# Mutating an antibody Fv against a bacterial ferritin

The binder covered two neighbouring helical stretches, and the loops leading into them, on ferritin, an iron-storage protein, here from Gammaproteobacteria. This surface mixed aromatic and charged side chains with exposed backbone.

Target: MLKTDMIDKLNEQMNLELYSSLLYQQMSAWCSYHSFEGAAAFLRRHAQEEMTHMQRLFDYLTDTGSLPRINAIASPFAEYASLDELFRQTYEHEQLINAKK

Starting Fv: VH: DVQLQESGPSLVKPSQTLSLTCSVTGDSIEKGLWSWIRKFPGNRLEYMGYVYREDFAFYNPSLKSRISITRDTSKNQYYLDLNSVTTEDTATYYCANIYRDYWGQGTLVTVSA VL: DIVLTQSPATLSVTPGNSVSLSCRASQSVGSFLHWYQQKSHESPRLLIKYASESLSGIPSRFSGSGSGTDFTLSINSVETEDFGMYFCQQSRNELLTFGGGTKLEIK

In silico complex, binder last:
């Protein structure tokens, strides 16, 4: 059995990975809409990688006897001024996520 | 202020690889898209491509098998390698972030025997 | 590829007069069309972004209009510093393309 503080921390991280996956999926959709198919494919792959990270945390929590909790998820930001701005926001998101770890 | 500066040879022989460096100050190349653009004699501009991360770049399909754009974040530099050059590759080469209107001064590269 | 066709290729003008430069796209680019100035031995400089958005530091005599396939750059009361090359550029997709340019020269 994990300590309650550790369970809460892992569950928070799992939800951050889930949000990141959804954000990258939304960005991929924006890219496809604007015919940035190379960027769309990259972001879709990145979204799947984040989902895999979320799933590992989910499985670890269940394997150690905890109930993973998926929280309310805010809608990802869906509009970008340019592809450059989209990728700058991707960078900022990754920095924010790393700082919370 | 952001500054971009190209460096590399001004003369390259046909069939060789053209290699250029862009040194960036005032912004991090980890952010956004960093591009190479060339201007041919006669004022035709061609977008060559961009790099985002070590595992992602976009290339103009007309250059696809000959071009590589890479970066070194520890030096805040990014690079152009254009293989198998011909005299048709003679141009002024710019490094740029076109979305932010950052341009280097340009470097003329002549491909000649 | 989205082809941008600029006309005229050369435009001779007396300072003080106004001019319009045309850019036509082979397919709709929406508002993702930008205008650059390039003087001899200089890098391109952005004048207008997204068809009509003005930029800080660019004289107000420069303005842009249009959407879709037909775009215009207007220069009211041309000054001697305005002579040089003008390019349109689209950012509707990943393969950015430029027009062939219009040379603005003194009459």
């Amino acid at each position: 059995m994990l300590k309650t503080d550790m369970i809460d921390k892992l569950n928070e991280q799992m939800n951050l990975e889930l949000y990141s996956s959804l954000l990258y999926q939304q960005m991929s959709a924006w890219c496809s809409y604007h015919s940035f198919e190379g960027a769309a494919a990259f972001l879709r792959r990145h979204a799947q990688e984040e989902m895999t990270h979320m799933q590992r945390l989910f499985d670890y929590l269940t394997d150690t006897g905890s109930l993973p909790r998926i929280n309310a998820i805010a809608s990802p930001f869906a509009e970008y001024a340019s592809l450059d701005e989209l990728f700058r926001q991707t960078y900022e998101h990754e920095q924010l996520i790393n700082a919370k770890k | 202020d952001v500054q971009l500066q190209e460096s590399g040879p001004s003369l390259v022989k046909p069939s060789q690889t053209l290699s250029l460096t862009c040194s960036v100050t005032g912004d991090s190349i980890e952010k956004g898209l960093w591009s190479w653009i060339r201007k041919f004699p006669g004022n035709r501009l061609e977008y060559m491509g961009y790099v985002y991360r070590e595992d992602f770049a976009f290339y103009n399909p007309s250059l696809k098998s000959r071009i590589s754009i890479t970066r070194d974040t520890s030096k805040n530099q990014y690079y152009l390698d254009l293989n198998s050059v011909t005299t048709e590759d003679t141009a002024t080469y710019y490094c740029a972030n076109i979305y932010r209107d950052y341009w280097g001064q340009g470097t003329l590269v002549t491909v000649s025997a | 590829d989205i082809v941008l066709t600029q006309s005229p290729a050369t435009l001779s003008v007396t300072p003080g007069n106004s001019v319009s430069l045309s850019c036509r796209a082979s397919q709709s680019v929406g508002s993702f069309l930008h205008w650059y100035q390039q003087k001899s031995h200089e890098s391109p400089r952005l004048l207008i972004k997204y068809a009509s958005e003005s930029l800080s530091g660019i004289p107000s005599r420069f303005s842009g209009s249009g959407s879709g396939t037909d775009f215009t750059l207007s220069i009211n009361s041309v000054e001697t510093e305005d002579f040089g090359m003008y390019f349109c550029q689209q950012s509707r997709n990943e393969l950015l393309t430029f027009g062939g340019g219009t040379k603005l020269e003194i009459k």

Numbering runs sequentially along each chain, not by an antibody scheme. All structures and binding effects were computed, and would need experiments to confirm them. Each round mutated the best design so far, called the parent. Binder residues are marked heavy or light; all others are the target's.

## Round 1: heavy K31S/D55N/Y99F

Heavy Lys31 lay against Arg88 and Tyr91, heavy Asp55 grazed Phe42, and heavy Tyr99 rested on Ser82 and Asp84. With these mutations, the binder was predicted to bind about as before, and the parent was kept.

Serine and phenylalanine preserved their predecessors' packing, suggesting that the tyrosine hydroxyl mattered little. The asparagine made no steady contact, and heavy Asp27 lost its salt bridge to Arg88.

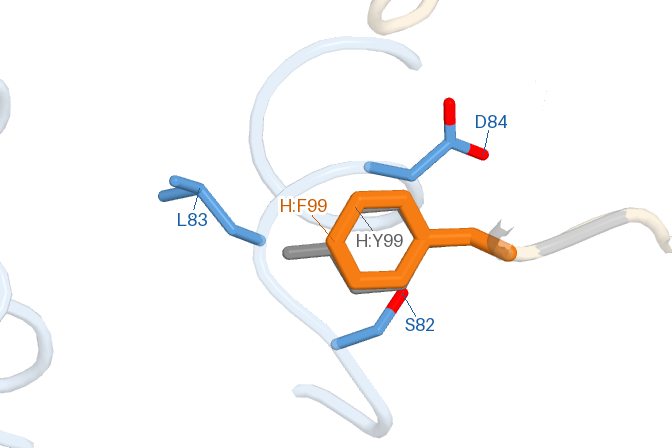
Heavy Y99F, with the old side chain gray, the new one orange, and target Ser82, Leu83 and Asp84 blue. In every panel, a dashed line is a polar contact in that particular model; the text follows the consensus of the predictions, so the two can differ.

## Round 2: heavy F56T, light N93Y/E94I

Heavy Phe56 covered Gly38, Ala39, Phe42 and Phe87, and light Asn93 touched Ser35. Light Glu94 hydrogen-bonded to the backbone of Glu37, Gly38 and Ala39. Following the mutations, predicted binding was far worse than the parent's.

No reliable pose emerged. Losing the aromatic ring or the hydrogen-bonding carboxylate could each have contributed.

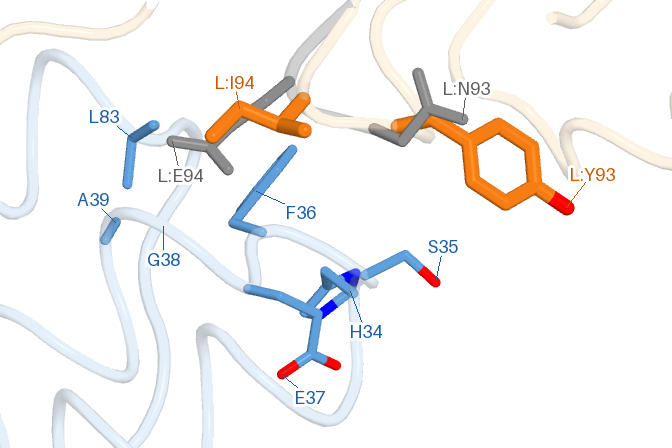
Light E94I/N93Y, overlaid on the parent's pose, near target His34 to Ala39.

## Round 3: heavy D27G, light N93R/E94Q

Heavy Asp27 formed a salt bridge with Arg88, while light Asn93 and Glu94 held the stretch from Ser35 to Ala39. The modelled hold on the target became far looser.

The binder could not be placed confidently. Since round 1 had tolerated losing that salt bridge, suspicion fell on the light-chain mutations.

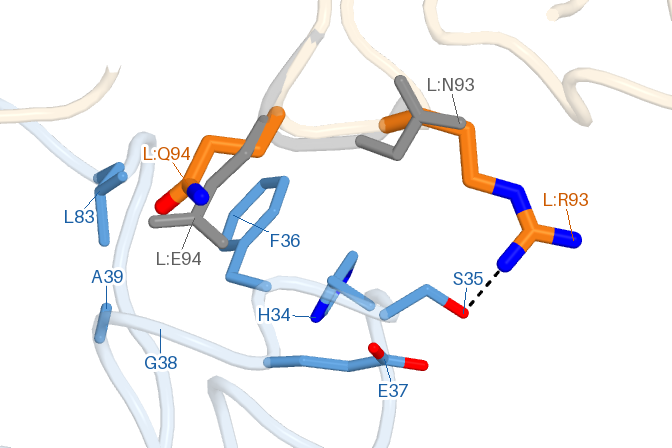
Light E94Q/N93R near target His34 to Ala39.

## Round 4: heavy Y52N, light R92Y/E94I

Heavy Tyr52 lay against Phe42 and Phe87, hydrogen-bonding to the latter's backbone. Light Arg92 bonded to the His34 backbone, and light Glu94 to that of Glu37 through Ala39. The variant was expected to bind far more weakly than the parent.

Its pose was uncertain, but all three mutations had removed hydrogen-bonding side chains, a plausible cause.

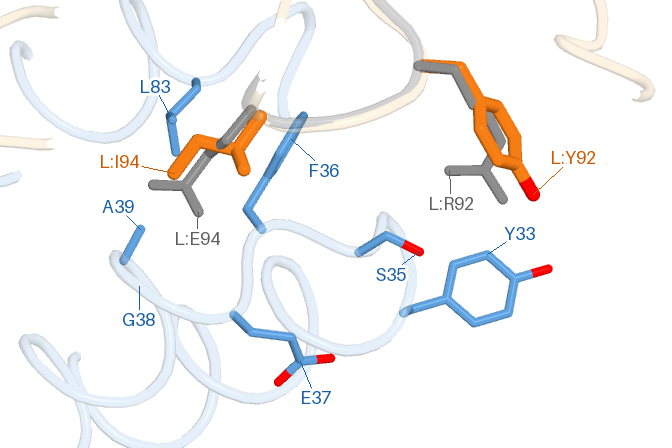
Light E94I/R92Y, overlaid on the parent's pose, near target Tyr33 and Ser35 to Ala39.

## Round 5: heavy G32I/R100W, light R92S

Heavy Gly32 skimmed Asp84, Phe87 and Arg88. Heavy Arg100 formed salt bridges with Asp84 and Glu85 but sat near the like-charged Arg88, and light Arg92 held His34. The mutated binder was predicted to bind less readily.

Isoleucine packed against Asp84 and Arg88, tryptophan hydrogen-bonded to Asp84, and serine only brushed the His34 loop. The added packing probably could not repay the lost salt bridges and His34 bond.

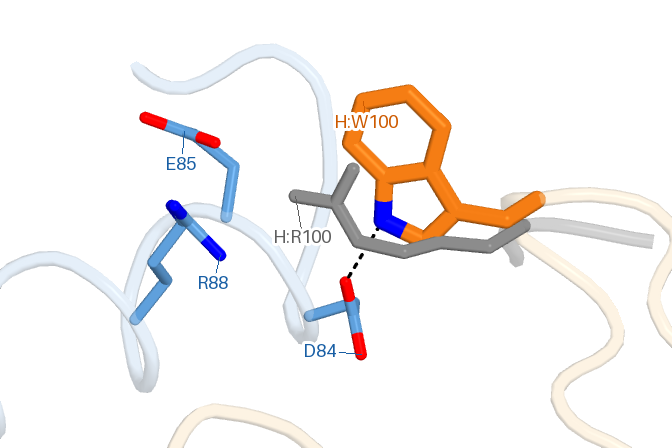
Heavy R100W with target Asp84, Glu85 and Arg88.

## Round 6: heavy E30Q/G32A/L33R

Heavy Glu30 hydrogen-bonded to Tyr91, heavy Gly32 made only glancing contacts, and heavy Leu33 nestled against Leu83, Asp84 and Phe87. After these mutations, computed binding was far worse than the parent's.

There was no dependable pose. Forcing a charged arginine onto a largely hydrophobic patch was one likely cost.

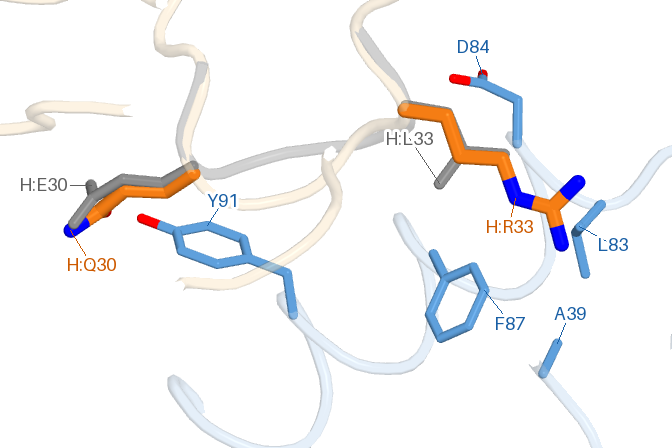
Heavy L33R/E30Q, overlaid on the parent's pose, with target Leu83, Asp84, Phe87 and Tyr91.

## Round 7: heavy R100E, light R92S/E94M

Heavy Arg100 paired with Asp84 and Glu85, while light Arg92 and Glu94 bonded to target backbone. The predicted effect was a far looser hold.

No trustworthy pose resulted. The new glutamate would have faced two acids, and methionine could hardly replace a carboxylate's hydrogen bonds.

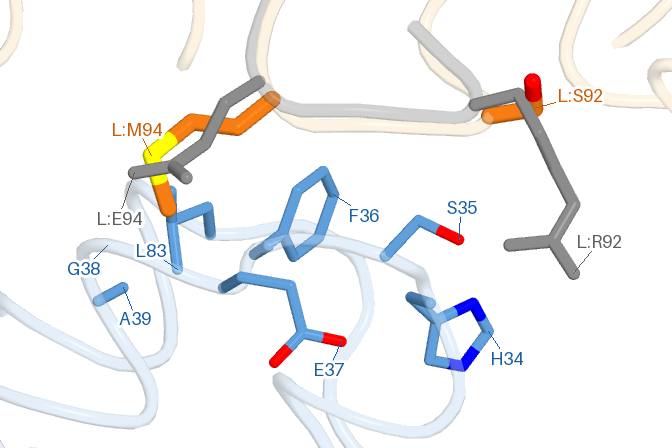
Light E94M/R92S near target His34 to Ala39.

## Round 8: heavy K31W/R53N/E54D

Heavy Lys31 touched Arg88 and Tyr91, heavy Arg53 formed a salt bridge with the target's own Glu94, and heavy Glu54 had no steady partner. This variant was expected to bind far more tightly, and it became the parent.

Tryptophan spanned Asp84, Arg88 and Tyr91, asparagine grazed Phe42, and aspartate stayed free. Heavy Tyr50 gained contact with Phe87, and light Arg92 a hydrogen bond to Ser35. The salt bridges from heavy positions 27 and 53 disappeared, as did two hydrogen bonds to Asp84. Replacing a positive charge beside Arg88 with a broad ring may have outweighed these losses, though K31W was never tested alone.

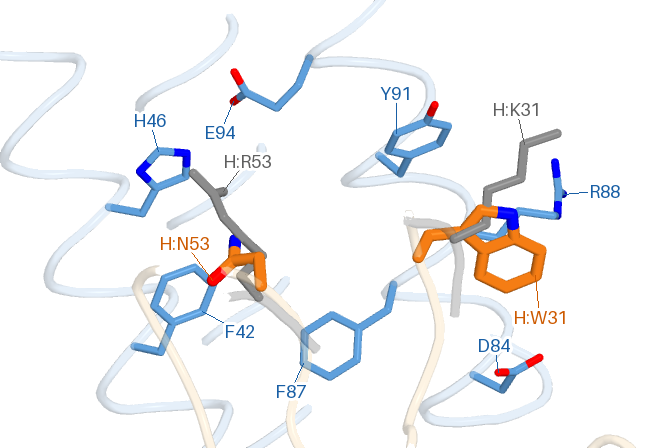
Heavy K31W/R53N with target Phe42, Asp84, Arg88, Tyr91 and Glu94.

## Round 9: heavy F56W/R100H, light S91R

Heavy Phe56 covered Gly38, Ala39, Phe42 and Phe87, heavy Arg100 paired with Asp84, and light Ser91 brushed Phe36. So altered, the binder was predicted to bind far less readily.

Tryptophan and the new arginine kept their predecessors' partners, while histidine traded the salt bridge for a hydrogen bond. Weaker charge pairing may have mattered, but the contacts did not fully explain so large a drop.

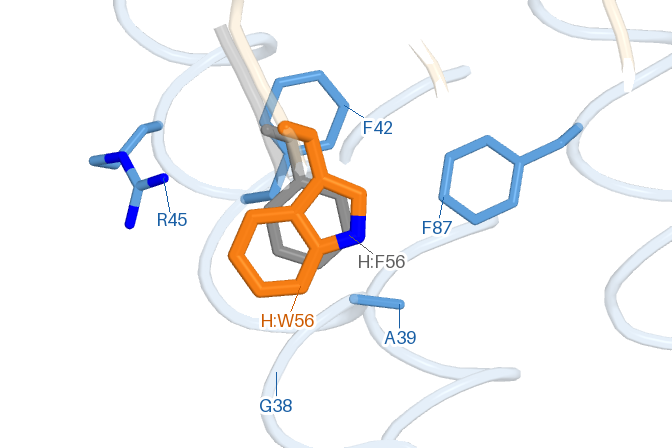
Heavy F56W with target Gly38, Ala39, Phe42 and Phe87.

## Round 10: heavy E30W/W31F/Y99H

Heavy Glu30 bonded to Tyr91, heavy Trp31 spanned Asp84, Arg88 and Tyr91, and heavy Tyr99 rested on Ser82 and Asp84. Following the mutations, modelled binding was far worse than the parent's.

The new tryptophan touched Tyr91 without a hydrogen bond, phenylalanine missed Asp84, and histidine missed Ser82. These losses probably added up.

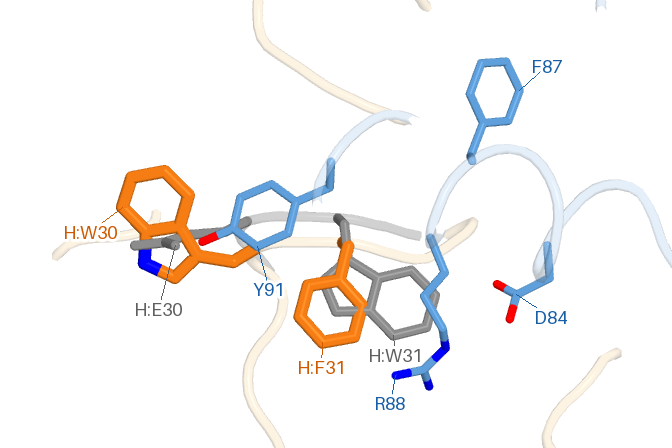
Heavy W31F/E30W with target Asp84, Phe87, Arg88 and Tyr91.

## Round 11: heavy N53T, light R92I/E94Q

Heavy Asn53 grazed Phe42, light Arg92 bonded to His34 and Ser35, and light Glu94 held the backbone of Glu37 through Ala39. The computed hold became far looser.

As with every variant lacking light Glu94, the pose was unreliable. Its partners began a helix, where exposed backbone NH groups suit a negative charge, so even glutamine may have been a poor substitute. Other mutations always accompanied its loss, however.

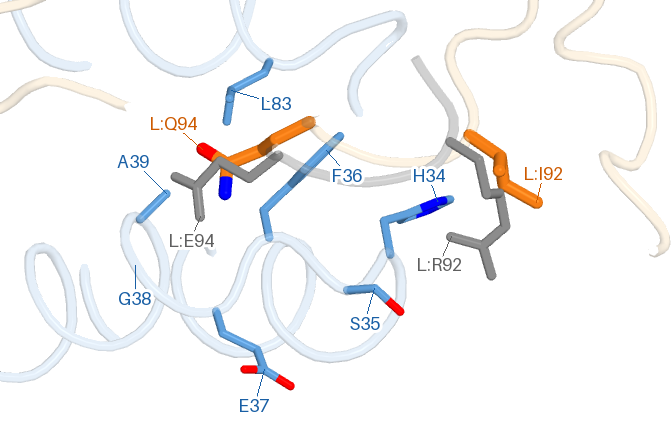
Light E94Q/R92I near target His34 to Ala39.

## Round 12: heavy F56Y/I98L, light G30S

Heavy Phe56 lay over Gly38, Ala39, Phe42 and Phe87, whereas heavy Ile98 and light Gly30 had no steady contacts. The variant was expected to bind more tightly, and all three mutations were carried forward.

Tyrosine kept the packing and added hydrogen bonds to the Gly38 and Ala39 backbone, although light Glu94 lost its bond to Glu37. Leucine and serine stayed off the target, leaving the new hydroxyl as the likeliest, though unproven, cause.

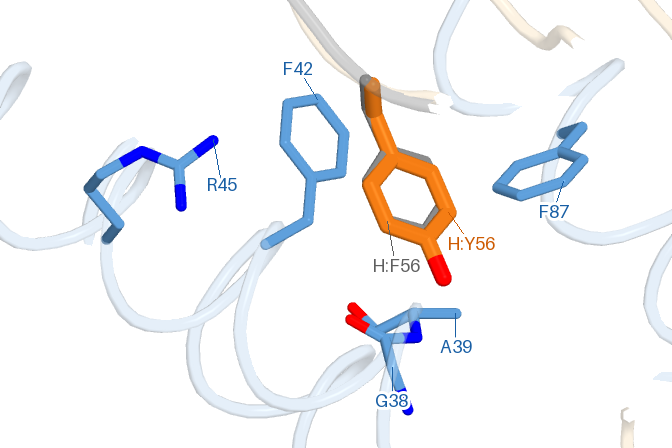
Heavy F56Y with target Gly38, Ala39, Phe42 and Phe87.

## Round 13: heavy Y50V/Y52E/Y56L

All three tyrosines touched Phe87, and heavy Tyr52 and Tyr56 also met Phe42 and bonded to target backbone. Without them, the binder was predicted to bind far less readily.

Valine lost contact, glutamate kept only Phe87, and leucine kept Phe42 and Phe87. Reduced aromatic packing, missing backbone bonds and a charge beside Phe87 probably all contributed.

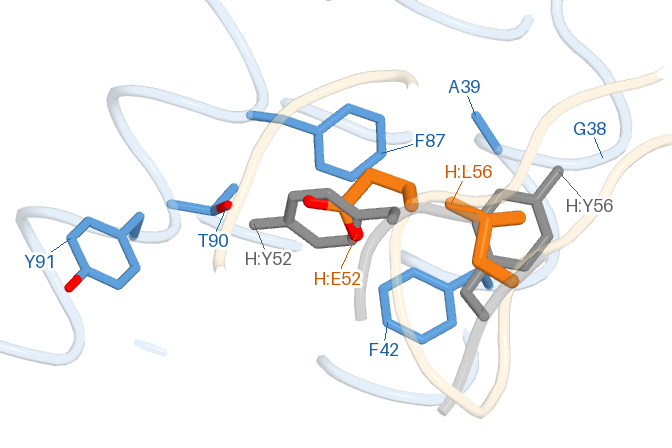
Heavy Y56L/Y52E with target Gly38, Ala39, Phe42 and Phe87.

## Round 14: heavy G32T/L33F/Y52W

Heavy Gly32 skimmed Asp84 and Phe87, heavy Leu33 touched both and Leu83, and heavy Tyr52 held Phe42 and Phe87. After the mutations, predicted binding was far worse than the parent's.

Threonine bonded to Asp84, phenylalanine kept leucine's partners, and tryptophan extended to Leu43 and Thr90 but lost the Phe87 backbone bond. Heavy Glu30 lost its Tyr91 bond, heavy Tyr56 left Phe87, and light Asn93 left Ser35. The extra bulk may have displaced these contacts.

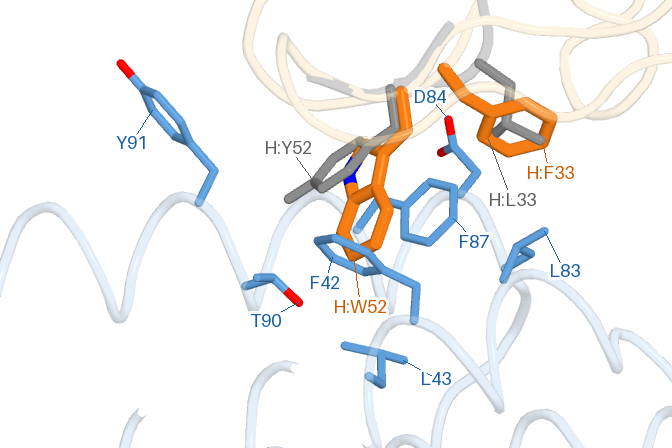
Heavy Y52W/L33F with target Phe42, Leu43, Leu83, Phe87 and Thr90.

## Round 15: heavy Y50S, light F32Y/L96F

Heavy Tyr50 touched Phe87, while light Phe32 and Leu96 had no steady target contact. The modelled hold became tighter, and the mutations were kept.

Serine and phenylalanine made no steady contact, and the new tyrosine merely brushed His34. Heavy Leu33 regained a backbone hydrogen bond to Asp84 but stopped packing against it and Phe87. Heavy Tyr52 exchanged Phe42 for Leu83, and heavy Asp55 met Phe42. The mutated residues' contacts did not explain the gain; the interface may have resettled around them.

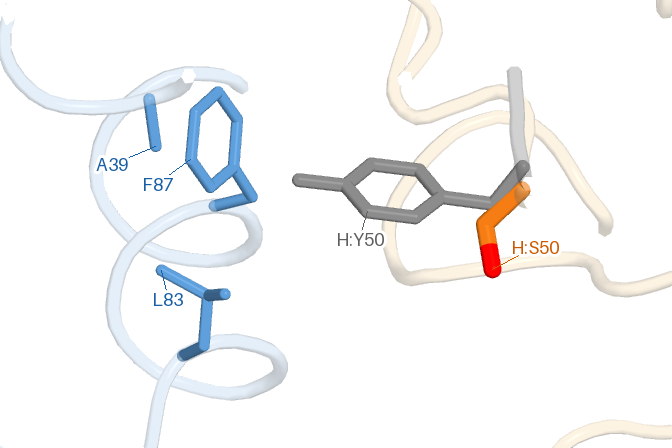
Heavy Y50S with target Ala39, Leu83 and Phe87.

## The final design

The best design combined heavy K31W/Y50S/R53N/E54D/F56Y/I98L with light G30S/F32Y/L96F. It had a confidently modelled interface and was predicted to bind far better than the starting Fv.

Final Fv: VH: DVQLQESGPSLVKPSQTLSLTCSVTGDSIEWGLWSWIRKFPGNRLEYMGSVYNDDYAFYNPSLKSRISITRDTSKNQYYLDLNSVTTEDTATYYCANLYRDYWGQGTLVTVSA VL: DIVLTQSPATLSVTPGNSVSLSCRASQSVSSYLHWYQQKSHESPRLLIKYASESLSGIPSRFSGSGSGTDFTLSINSVETEDFGMYFCQQSRNELFTFGGGTKLEIK

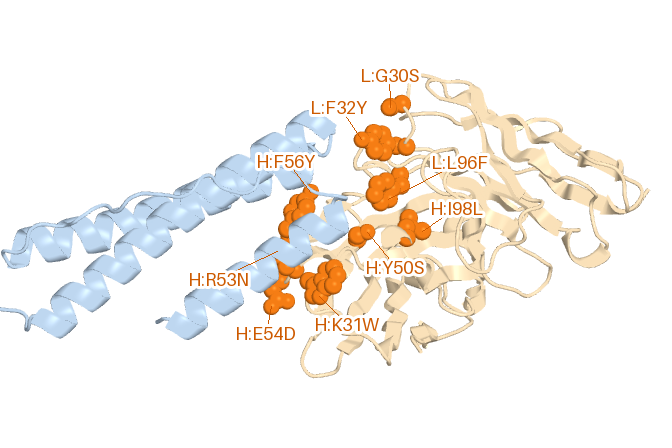
The final complex, with the target pale blue, the binder pale orange, and side chains changed from the start as orange spheres.

## What this target wanted

Because mutations came in groups, these preferences remained inferences. Where the target helix began at Glu37, the predictions favored backbone hydrogen bonding from glutamate at light 94 and tyrosine at heavy 56, with light Arg92 holding the preceding His34 and Ser35.

Along the other helix, they favored tryptophan at heavy 31 across Arg88 and Tyr91, glutamate at heavy 30 bonding to Tyr91, and arginine at heavy 100 pairing with Asp84. Heavy Leu33 and Tyr52 suited the hydrophobic patch of Leu83 and Phe87, and heavy 99 accepted tyrosine or phenylalanine.

The predictions disfavored variants that replaced light Glu94 or heavy Arg100, or put charge or extra bulk at heavy 33 and 52. Salt bridges from heavy 27 and 53 appeared dispensable, as did the ring at heavy 50.